The target is the bacterial toxin HigB-2: MLTFIELHPFATVRDKYLNDDEFAALQLYLTEHPDKGDVIPHSGGCRKLRWAIEGRGKRGGVRVIYFLRLNPGQIVLVTMYAKNVQENIDPKLLRRLKEVFENG

The starting binder is a nanobody, numbered sequentially along its chain: QVQLQESGGGLVQAGGSLRLSCAVSGIPVSTYVNYWYRQAPGKQRELVAIIMSSGKTKYADSAKGRFTISRDNTKNTVYLQMDNLKPEDTAVYYCNARRRRVQYWGQGTQVTVSS

Backbone model:
């Protein structure tokens, strides 16, 4: 039972990587598998999902950075990128983004 | 002006069926991804079913095999057929249309399933 919040970095790049149907498929996947992404150490609980866009082959892989808010139950989409653009993202940046969102 | 208007909710006994409609004006539904969500009292809104702009459908696990989303482009209306209803399906049901960064919500329709 989860809703989605898009942080500015995610919202800014989403249309670059996903069309509307592809985003809908990602949303359903995360709804059914909210803890599938790997926890990123030292990020304050952010996760990285390695997700293959249907119909785009091996080169359609993206990384979706998100975290779960248990109260209320939400999936917070932090950012995304193609696997060939960036291998890892700085965990300190992720922790800061999460802290800013949570403190308001 | 874009409007989404749900209808077809009501009180039904467990095991029964309802068909929800989402009548849409101001946009052609076929160019949007269309969603049904529901929100039970005291709980977060949850995704139930999707009909994509391509026409492909997807369902949350709680809905698979019991609910069917469809779209009638000539009536500009999205439907949710709900069969074998259970008390845990009791919620306000919302339709949503999304394209790019724009989305529109309906006001919701109450579904109550008595045991």
């Amino acid at each position: 039972m989860l809703t989605f919040i898009e942080l500015h970095p995610f919202a800014t790049v989403r249309d670059k990587y996903l069309n509307d149907d592809e985003f809908a498929a990602l949303q359903l996947y995360l709804t059914e598998h909210p803890d599938k992404g790997d926890v990123i150490p030292h990020s304050g609980g952010c996760r990285k999902l390695r997700w293959a866009i249907e119909g785009r082959g091996k080169r359609g892989g993206v990384r979706v950075i998100y975290f779960l808010r248990l109260n209320p139950g939400q999936i917070v989409l932090v950012t995304m990128y193609a696997k060939n653009v960036q291998e890892n993202i700085d965990p300190k940046l992720l922790r800061r983004l999460k802290e800013v969102f949570e403190n308001g | 002006q874009v409007q989404l208007q749900e209808s077809g909710g009501g009180l039904v006994q467990a095991g029964g069926s309802l068909r929800l409609s989402c009548a849409v004006s101001g946009i052609p539904v076929s160019t949007y991804v269309n969603y049904w969500y529901r929100q039970a009292p005291g709980k977060q809104r949850e995704l139930v079913a999707i009909i994509m702009s391509s026409g492909k459908t997807k369902y949350a696990d709680s809905a698979k095999g019991r609910f069917t989303i469809s779209r009638d482009n000539t009536k500009n209306t999205v439907y949710l057929q709900m069969d074998n209803l259970k008390p845990e399906d009791t919620a306000v049901y919302y339709c949503n249309a999304r394209r790019r960064r724009v989305q529109y919500w309906g006001q919701g329709t109450q579904v109550t399933v008595s045991s």

All structures and outcomes here are computed, so each comparison reflects a predicted interface and not a measured affinity.

The first trial puts tyrosine in place of the binder's Met52, in CDR2, and tyrosine in place of Arg100, in CDR3. Predicted affinity is much lower. Met52 originally lies against the target's Asp21, Ala24 and Ala25, while the backbone of Arg100 hydrogen-bonds to the target's Arg14 and Asp20. The rings may be too bulky, but the variant cannot be placed reliably. The starting sequence remains the working design, the one on which each trial builds.

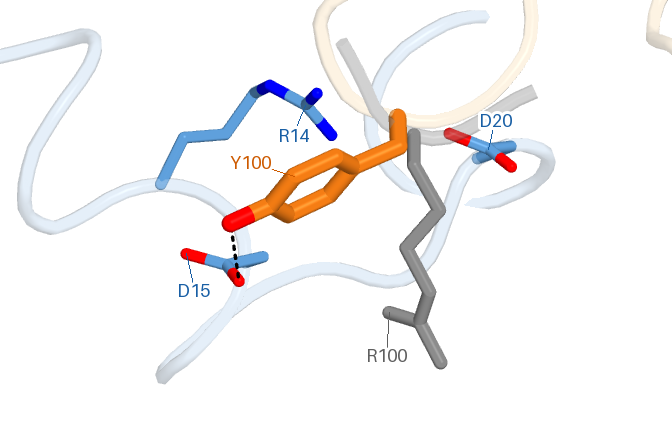
Tyrosine in place of Arg100 near the target's Arg14, Asp15 and Asp20, with the old side chain gray, the new one orange and target residues blue. In every panel, a dashed line is a polar contact in that particular model; the text counts only contacts that most of the models share.

Trial 2 introduces alanine in place of Lys56, phenylalanine in place of Arg98, valine in place of Arg99 and aspartate in place of Arg100. The result is much lower predicted affinity, with no dependable model of the complex. The mutations remove the salt bridges from Lys56 to the target's Glu54 and from Arg98 to its Asp20. Stripping positive charge from loops that face acidic residues is a plausible cause.

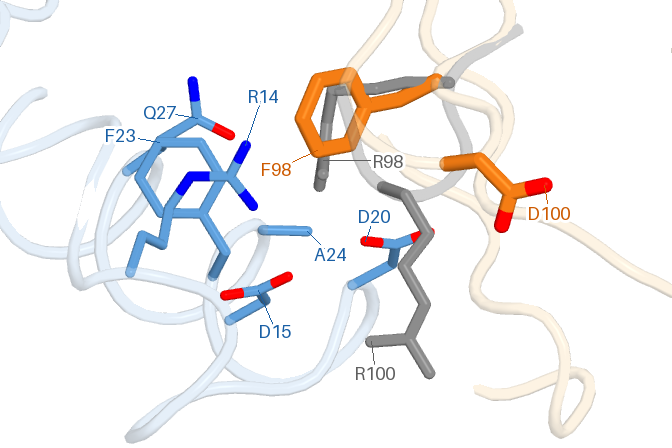
Phenylalanine in place of Arg98 and aspartate in place of Arg100, with the target's Arg14, Asp15, Asp20 and Phe23.

Trial 3 combines isoleucine in place of Val29, methionine in place of Asn34, phenylalanine in place of Met52 and lysine in place of Ser53. Again predicted affinity is far lower. The two CDR1 positions have no lasting contact to lose, whereas Met52 and Ser53 both meet the target's Asp21. The variant's placement is too uncertain to single out a mutation.

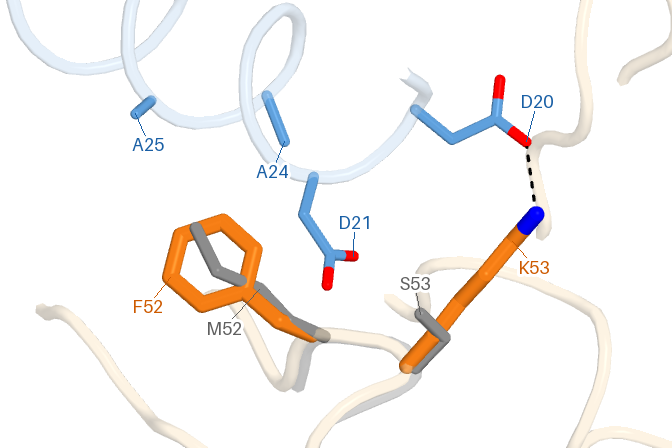
Phenylalanine in place of Met52 and lysine in place of Ser53, beside the target's Asp20, Asp21, Ala24 and Ala25.

In trial 4, the binder takes phenylalanine in place of Tyr35, glutamate in place of Met52, leucine in place of Tyr59 and isoleucine in place of Arg100. Predicted affinity is sharply lower. Phenylalanine lacks the hydroxyl with which Tyr35 hydrogen-bonds to the target's Gln27, and glutamate brings negative charge toward the target's Asp21. Either could hurt, though no reliable complex emerges to show it.

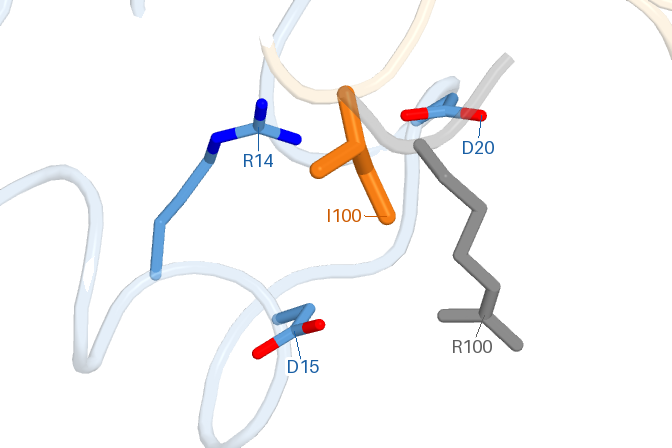
Isoleucine in place of Arg100, near the target's Arg14, Asp15 and Asp20.

Trial 5 pairs aspartate in place of Tyr35 with phenylalanine in place of Arg98. The pair has lower predicted affinity. Asp35 no longer reaches the target's Ala24 or Gln27. Phe98 rests against the target's Asp20, Phe23 and Ala24, but gives up arginine's salt bridge and hydrogen bond to Asp20. The added packing apparently does not repay these losses.

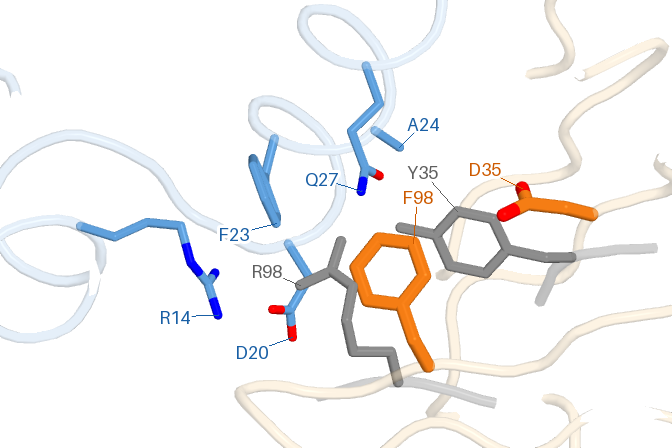
Phenylalanine in place of Arg98 and aspartate in place of Tyr35, with the target's Asp20, Phe23, Ala24 and Gln27.

Trial 6 uses leucine in place of Tyr35, valine in place of Ile50, proline in place of Ser53 and isoleucine in place of Arg100. Predicted affinity is much lower, and the binder's position is unresolved. Leucine cannot hydrogen-bond to the target's Gln27. Proline has neither a hydroxyl nor a backbone NH, so it probably sacrifices serine's bonds to the target's Asp21.

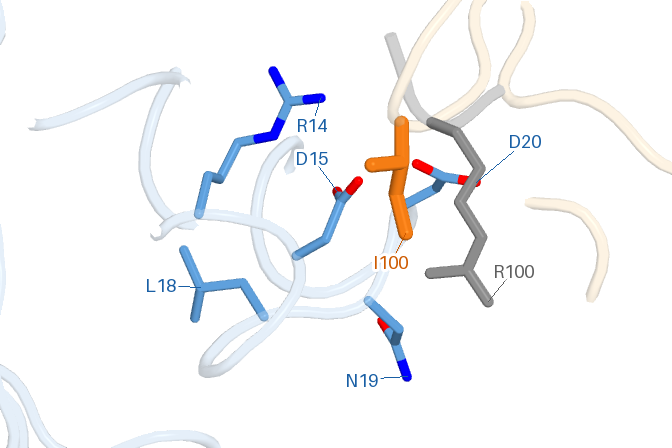
Isoleucine in place of Arg100 near the target's Arg14, Asp15 and Asp20, with the variant overlaid on the earlier design's pose.

Trial 7 makes one mutation in CDR3, asparagine in place of Arg101. Predicted affinity is higher. The arginine touches the target's Ala11 and hydrogen-bonds to its backbone, whereas asparagine bonds to the target's Arg14. A neutral amide likely suits that positively charged neighbor better than another arginine does. Asn101 enters the working design.

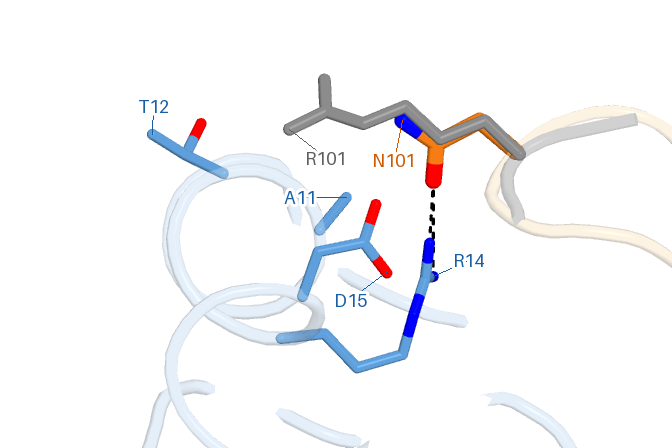
Asparagine in place of Arg101, with the target's Ala11, Thr12, Arg14 and Asp15.

Trial 8 tests lysine in place of Ser53 together with arginine in place of Asn101. Predicted affinity is about the same. Lys53 keeps the backbone bond to the target's Asp21 and adds a salt bridge to its Asp20, while Arg101 returns to the target's Ala11 and brings like charge near its Arg14. Since this undoes the previous gain, lysine seems to compensate. Neither mutation is kept.

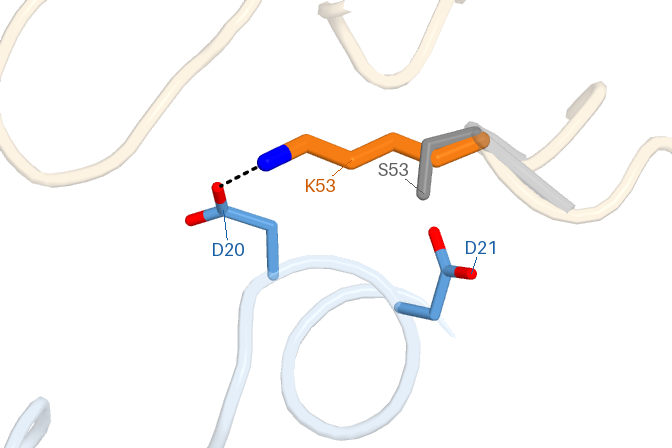
Lysine in place of Ser53, beside the target's Asp20 and Asp21.

Trial 9 sets arginine in place of Ser53 and glycine in place of Arg100. This combination has higher predicted affinity. Arg53 retains the backbone bond to the target's Asp21 and replaces serine's side-chain hydrogen bond with packing and a salt bridge. Gly100 preserves the bonds to the target's Arg14 and Asp20, which need only a backbone. The new charge pair may explain the gain, but the two effects are not separated. Both mutations join the working design.

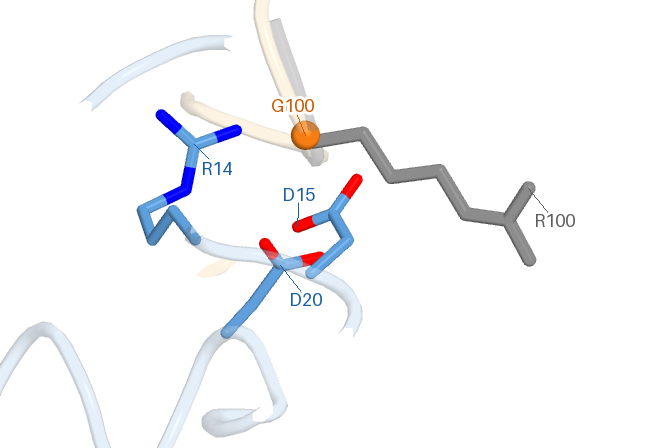
Glycine in place of Arg100, with the target's Arg14, Asp15 and Asp20.

Trial 10 places tyrosine in place of Arg98. Predicted affinity is far lower. In the working design, Arg98 now forms its salt bridge with the target's Glu6 and lies against its Phe23. Tyrosine still meets Phe23 and hydrogen-bonds to the target's Glu6 and Arg14, but carries no charge. Elsewhere, the binder's Arg53 loses its salt bridge to Asp21, and its Gln44 parts from the target's Pro72. Arg98 thus appears to help seat the wider interface.

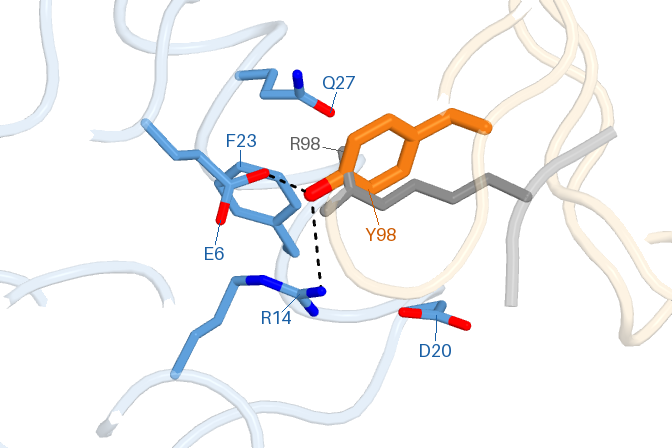
Tyrosine in place of Arg98, among the target's Glu6, Arg14, Asp20, Phe23 and Gln27.

With leucine in place of Met52, trial 11 leaves predicted affinity essentially unchanged. Leucine stays against the target's Asp21 but loses touch with its Ala24 and Ala25, suggesting that methionine's extra reach adds little. The working design keeps Met52.

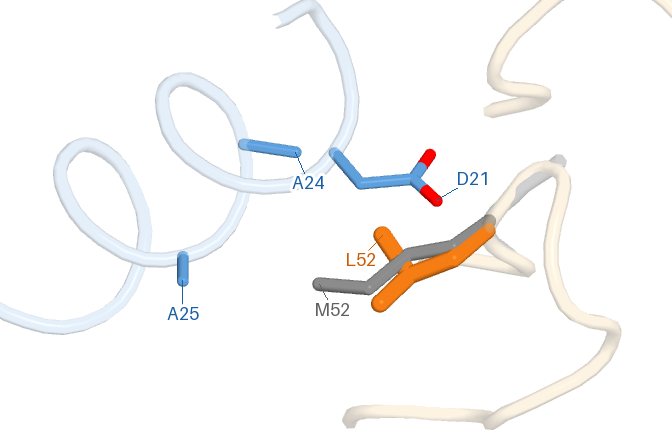
Leucine in place of Met52, with the target's Asp21, Ala24 and Ala25.

Trial 12 brings threonine in place of Lys58 and aspartate in place of Gly100. Much lower predicted affinity follows, without a trustworthy binding geometry. Threonine may be too short to cover the target's Ala25 and Leu28 as lysine does. Asp100 could be repelled by the target's Asp15 and Asp20, which would also fit trial 2.

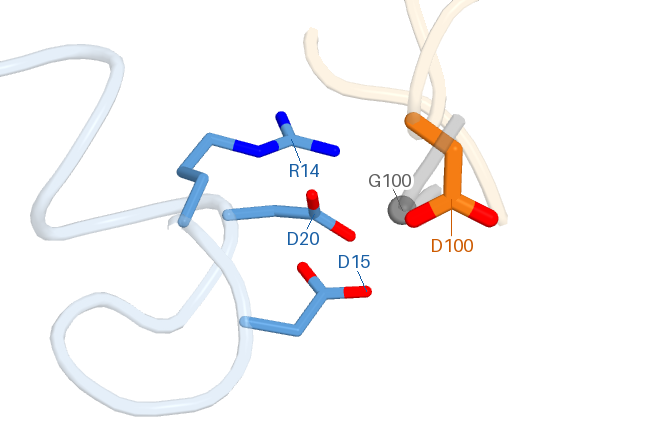
Aspartate in place of Gly100, near the target's Arg14, Asp15 and Asp20.

Trial 13 has asparagine in place of Ile50 and histidine in place of Arg53. Predicted affinity is markedly lower. A polar amide replaces the hydrocarbon against the target's Ala24, and a mostly neutral histidine is unlikely to sustain the salt bridge to its Asp21. These remain inferences, because the variant finds no convincing position on the target.

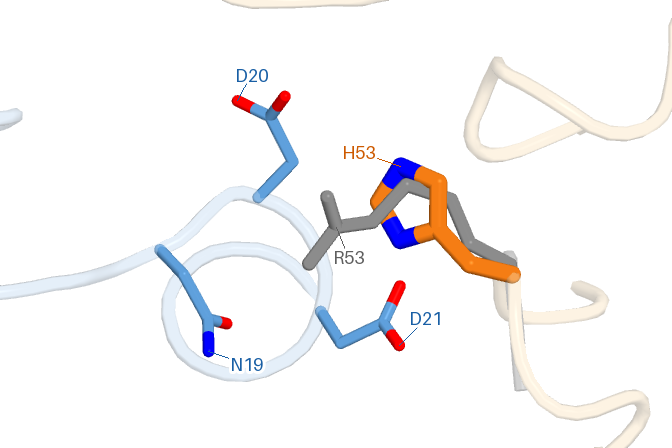
Histidine in place of Arg53 near the target's Asn19, Asp20 and Asp21, with the variant overlaid on the earlier design's pose.

Trial 14 combines arginine in place of Lys56, phenylalanine in place of Tyr59, histidine in place of Arg99 and phenylalanine in place of Asn101. Its predicted affinity is much lower. Arg56 keeps the salt bridge to the target's Glu54, and positions 59 and 99 only graze the target before and after. Phe101 trades the hydrogen bond to the target's Arg14 for contact with its Ala11. That loss may contribute, but the contacts do not explain so large a drop.

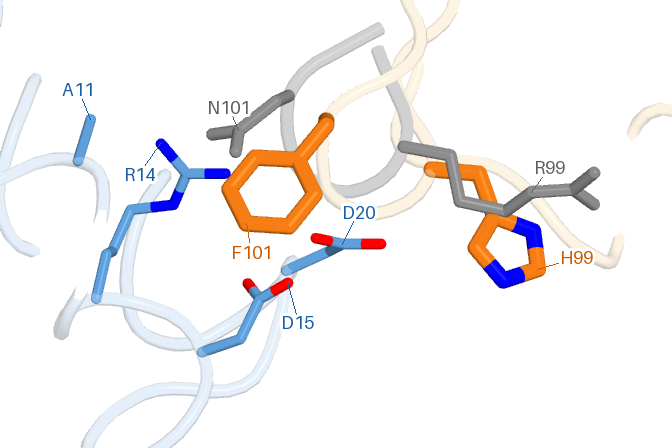
Phenylalanine in place of Asn101 and histidine in place of Arg99, with the target's Ala11, Arg14, Asp15 and Asp20.

In trial 15, phenylalanine in place of Arg98 and arginine in place of Asn101 give lower predicted affinity. Phe98 lies against the target's Asp20 and Phe23 without the salt bridge to its Glu6, and Arg101 leaves the target's Arg14 for its Ala11. Both losses agree with the earlier single mutations at these positions.

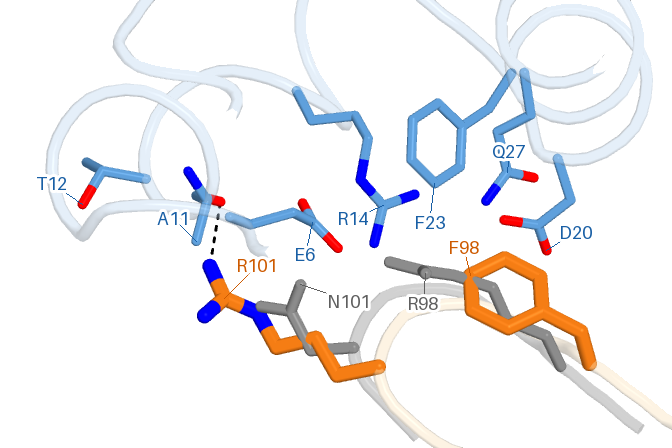
Phenylalanine in place of Arg98 and arginine in place of Asn101, with the target's Glu6, Ala11, Arg14, Asp20 and Phe23.

Trial 16 tries valine in place of Ile50 and asparagine in place of Gly100. There is no appreciable change in predicted affinity. The shorter valine only brushes the target's Ala24, while Asn100 keeps the backbone bonds and adds side-chain hydrogen bonds to the target's Arg14 and Asp15. A loss and a gain may cancel, or both may be minor. The working design stays as it is.

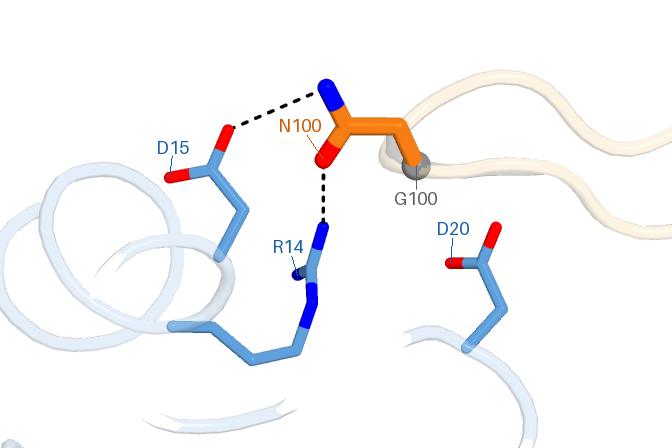
Asparagine in place of Gly100, with the target's Arg14, Asp15 and Asp20.

Trial 17 introduces serine in place of Val29, leucine in place of Met52, leucine in place of Lys58 and serine in place of Gly100. Predicted affinity is higher. Position 29 still makes no lasting contact, and Leu52 meets only the target's Asp21, as it did when tested alone. Leu58 covers the target's Ala25 and Leu28 as lysine did, but with a wholly nonpolar side chain. Ser100 keeps the backbone bonds and adds a hydrogen bond to the target's Asp15. These last two mutations are plausible contributors, though neither is isolated. All four are kept.

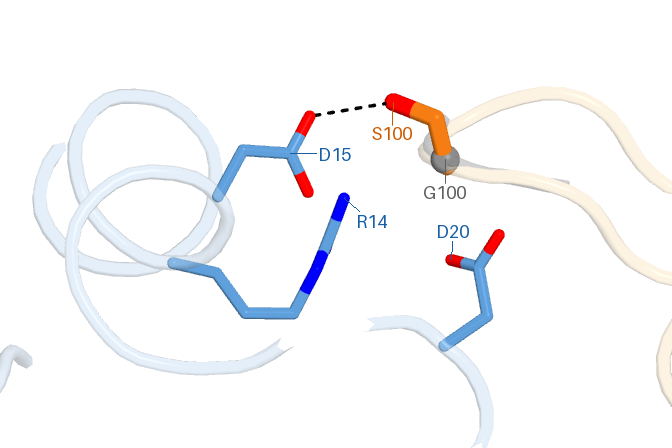
Serine in place of Gly100, with the target's Arg14, Asp15 and Asp20.

This working design is the best overall, with a confidently modelled interface and much higher predicted affinity than the start: QVQLQESGGGLVQAGGSLRLSCAVSGIPSSTYVNYWYRQAPGKQRELVAIILRSGKTLYADSAKGRFTISRDNTKNTVYLQMDNLKPEDTAVYYCNARRSNVQYWGQGTQVTVSS

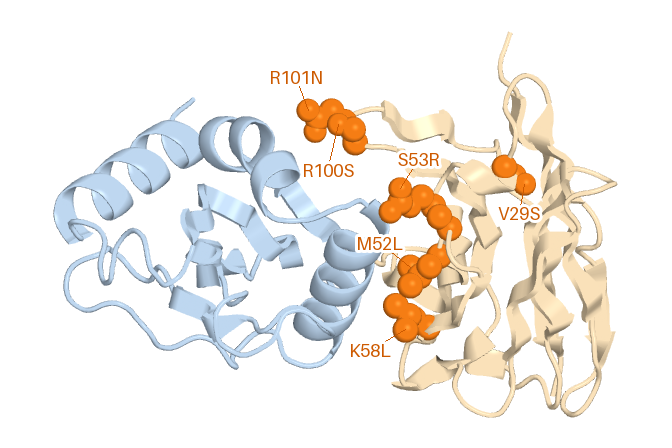
The final complex, with the target pale blue, the binder pale orange and the side chains that differ from the start as orange spheres.

Against HigB-2, the predictions favor positive charge aimed at particular acidic residues: the binder's Arg53 at Asp21, Lys56 at Glu54 and, most clearly, Arg98 at Glu6. Near the target's Arg14 and Asp15 they favor compact, neutral residues, with asparagine at binder position 101 and serine, glycine or asparagine at 100, whose backbone holds Arg14 and Asp20.

Along the target helix bearing Ala24, Ala25 and Leu28, they favor aliphatic side chains at binder positions 50, 52 and 58, with Tyr35 bonding to the target's Gln27. The binder's framework also contributes, with Gln44 and Glu46 at the target's Met1, Leu47 at its Leu28 and Asp61 at its Glu32, although none of these is varied.

The predictions argue against an aromatic residue at binder position 98. They also caution against replacing Tyr35, putting a ring or an acid at 52, or putting an acid or a bulky hydrophobic residue at 100, though these mutations appear only in combination with others.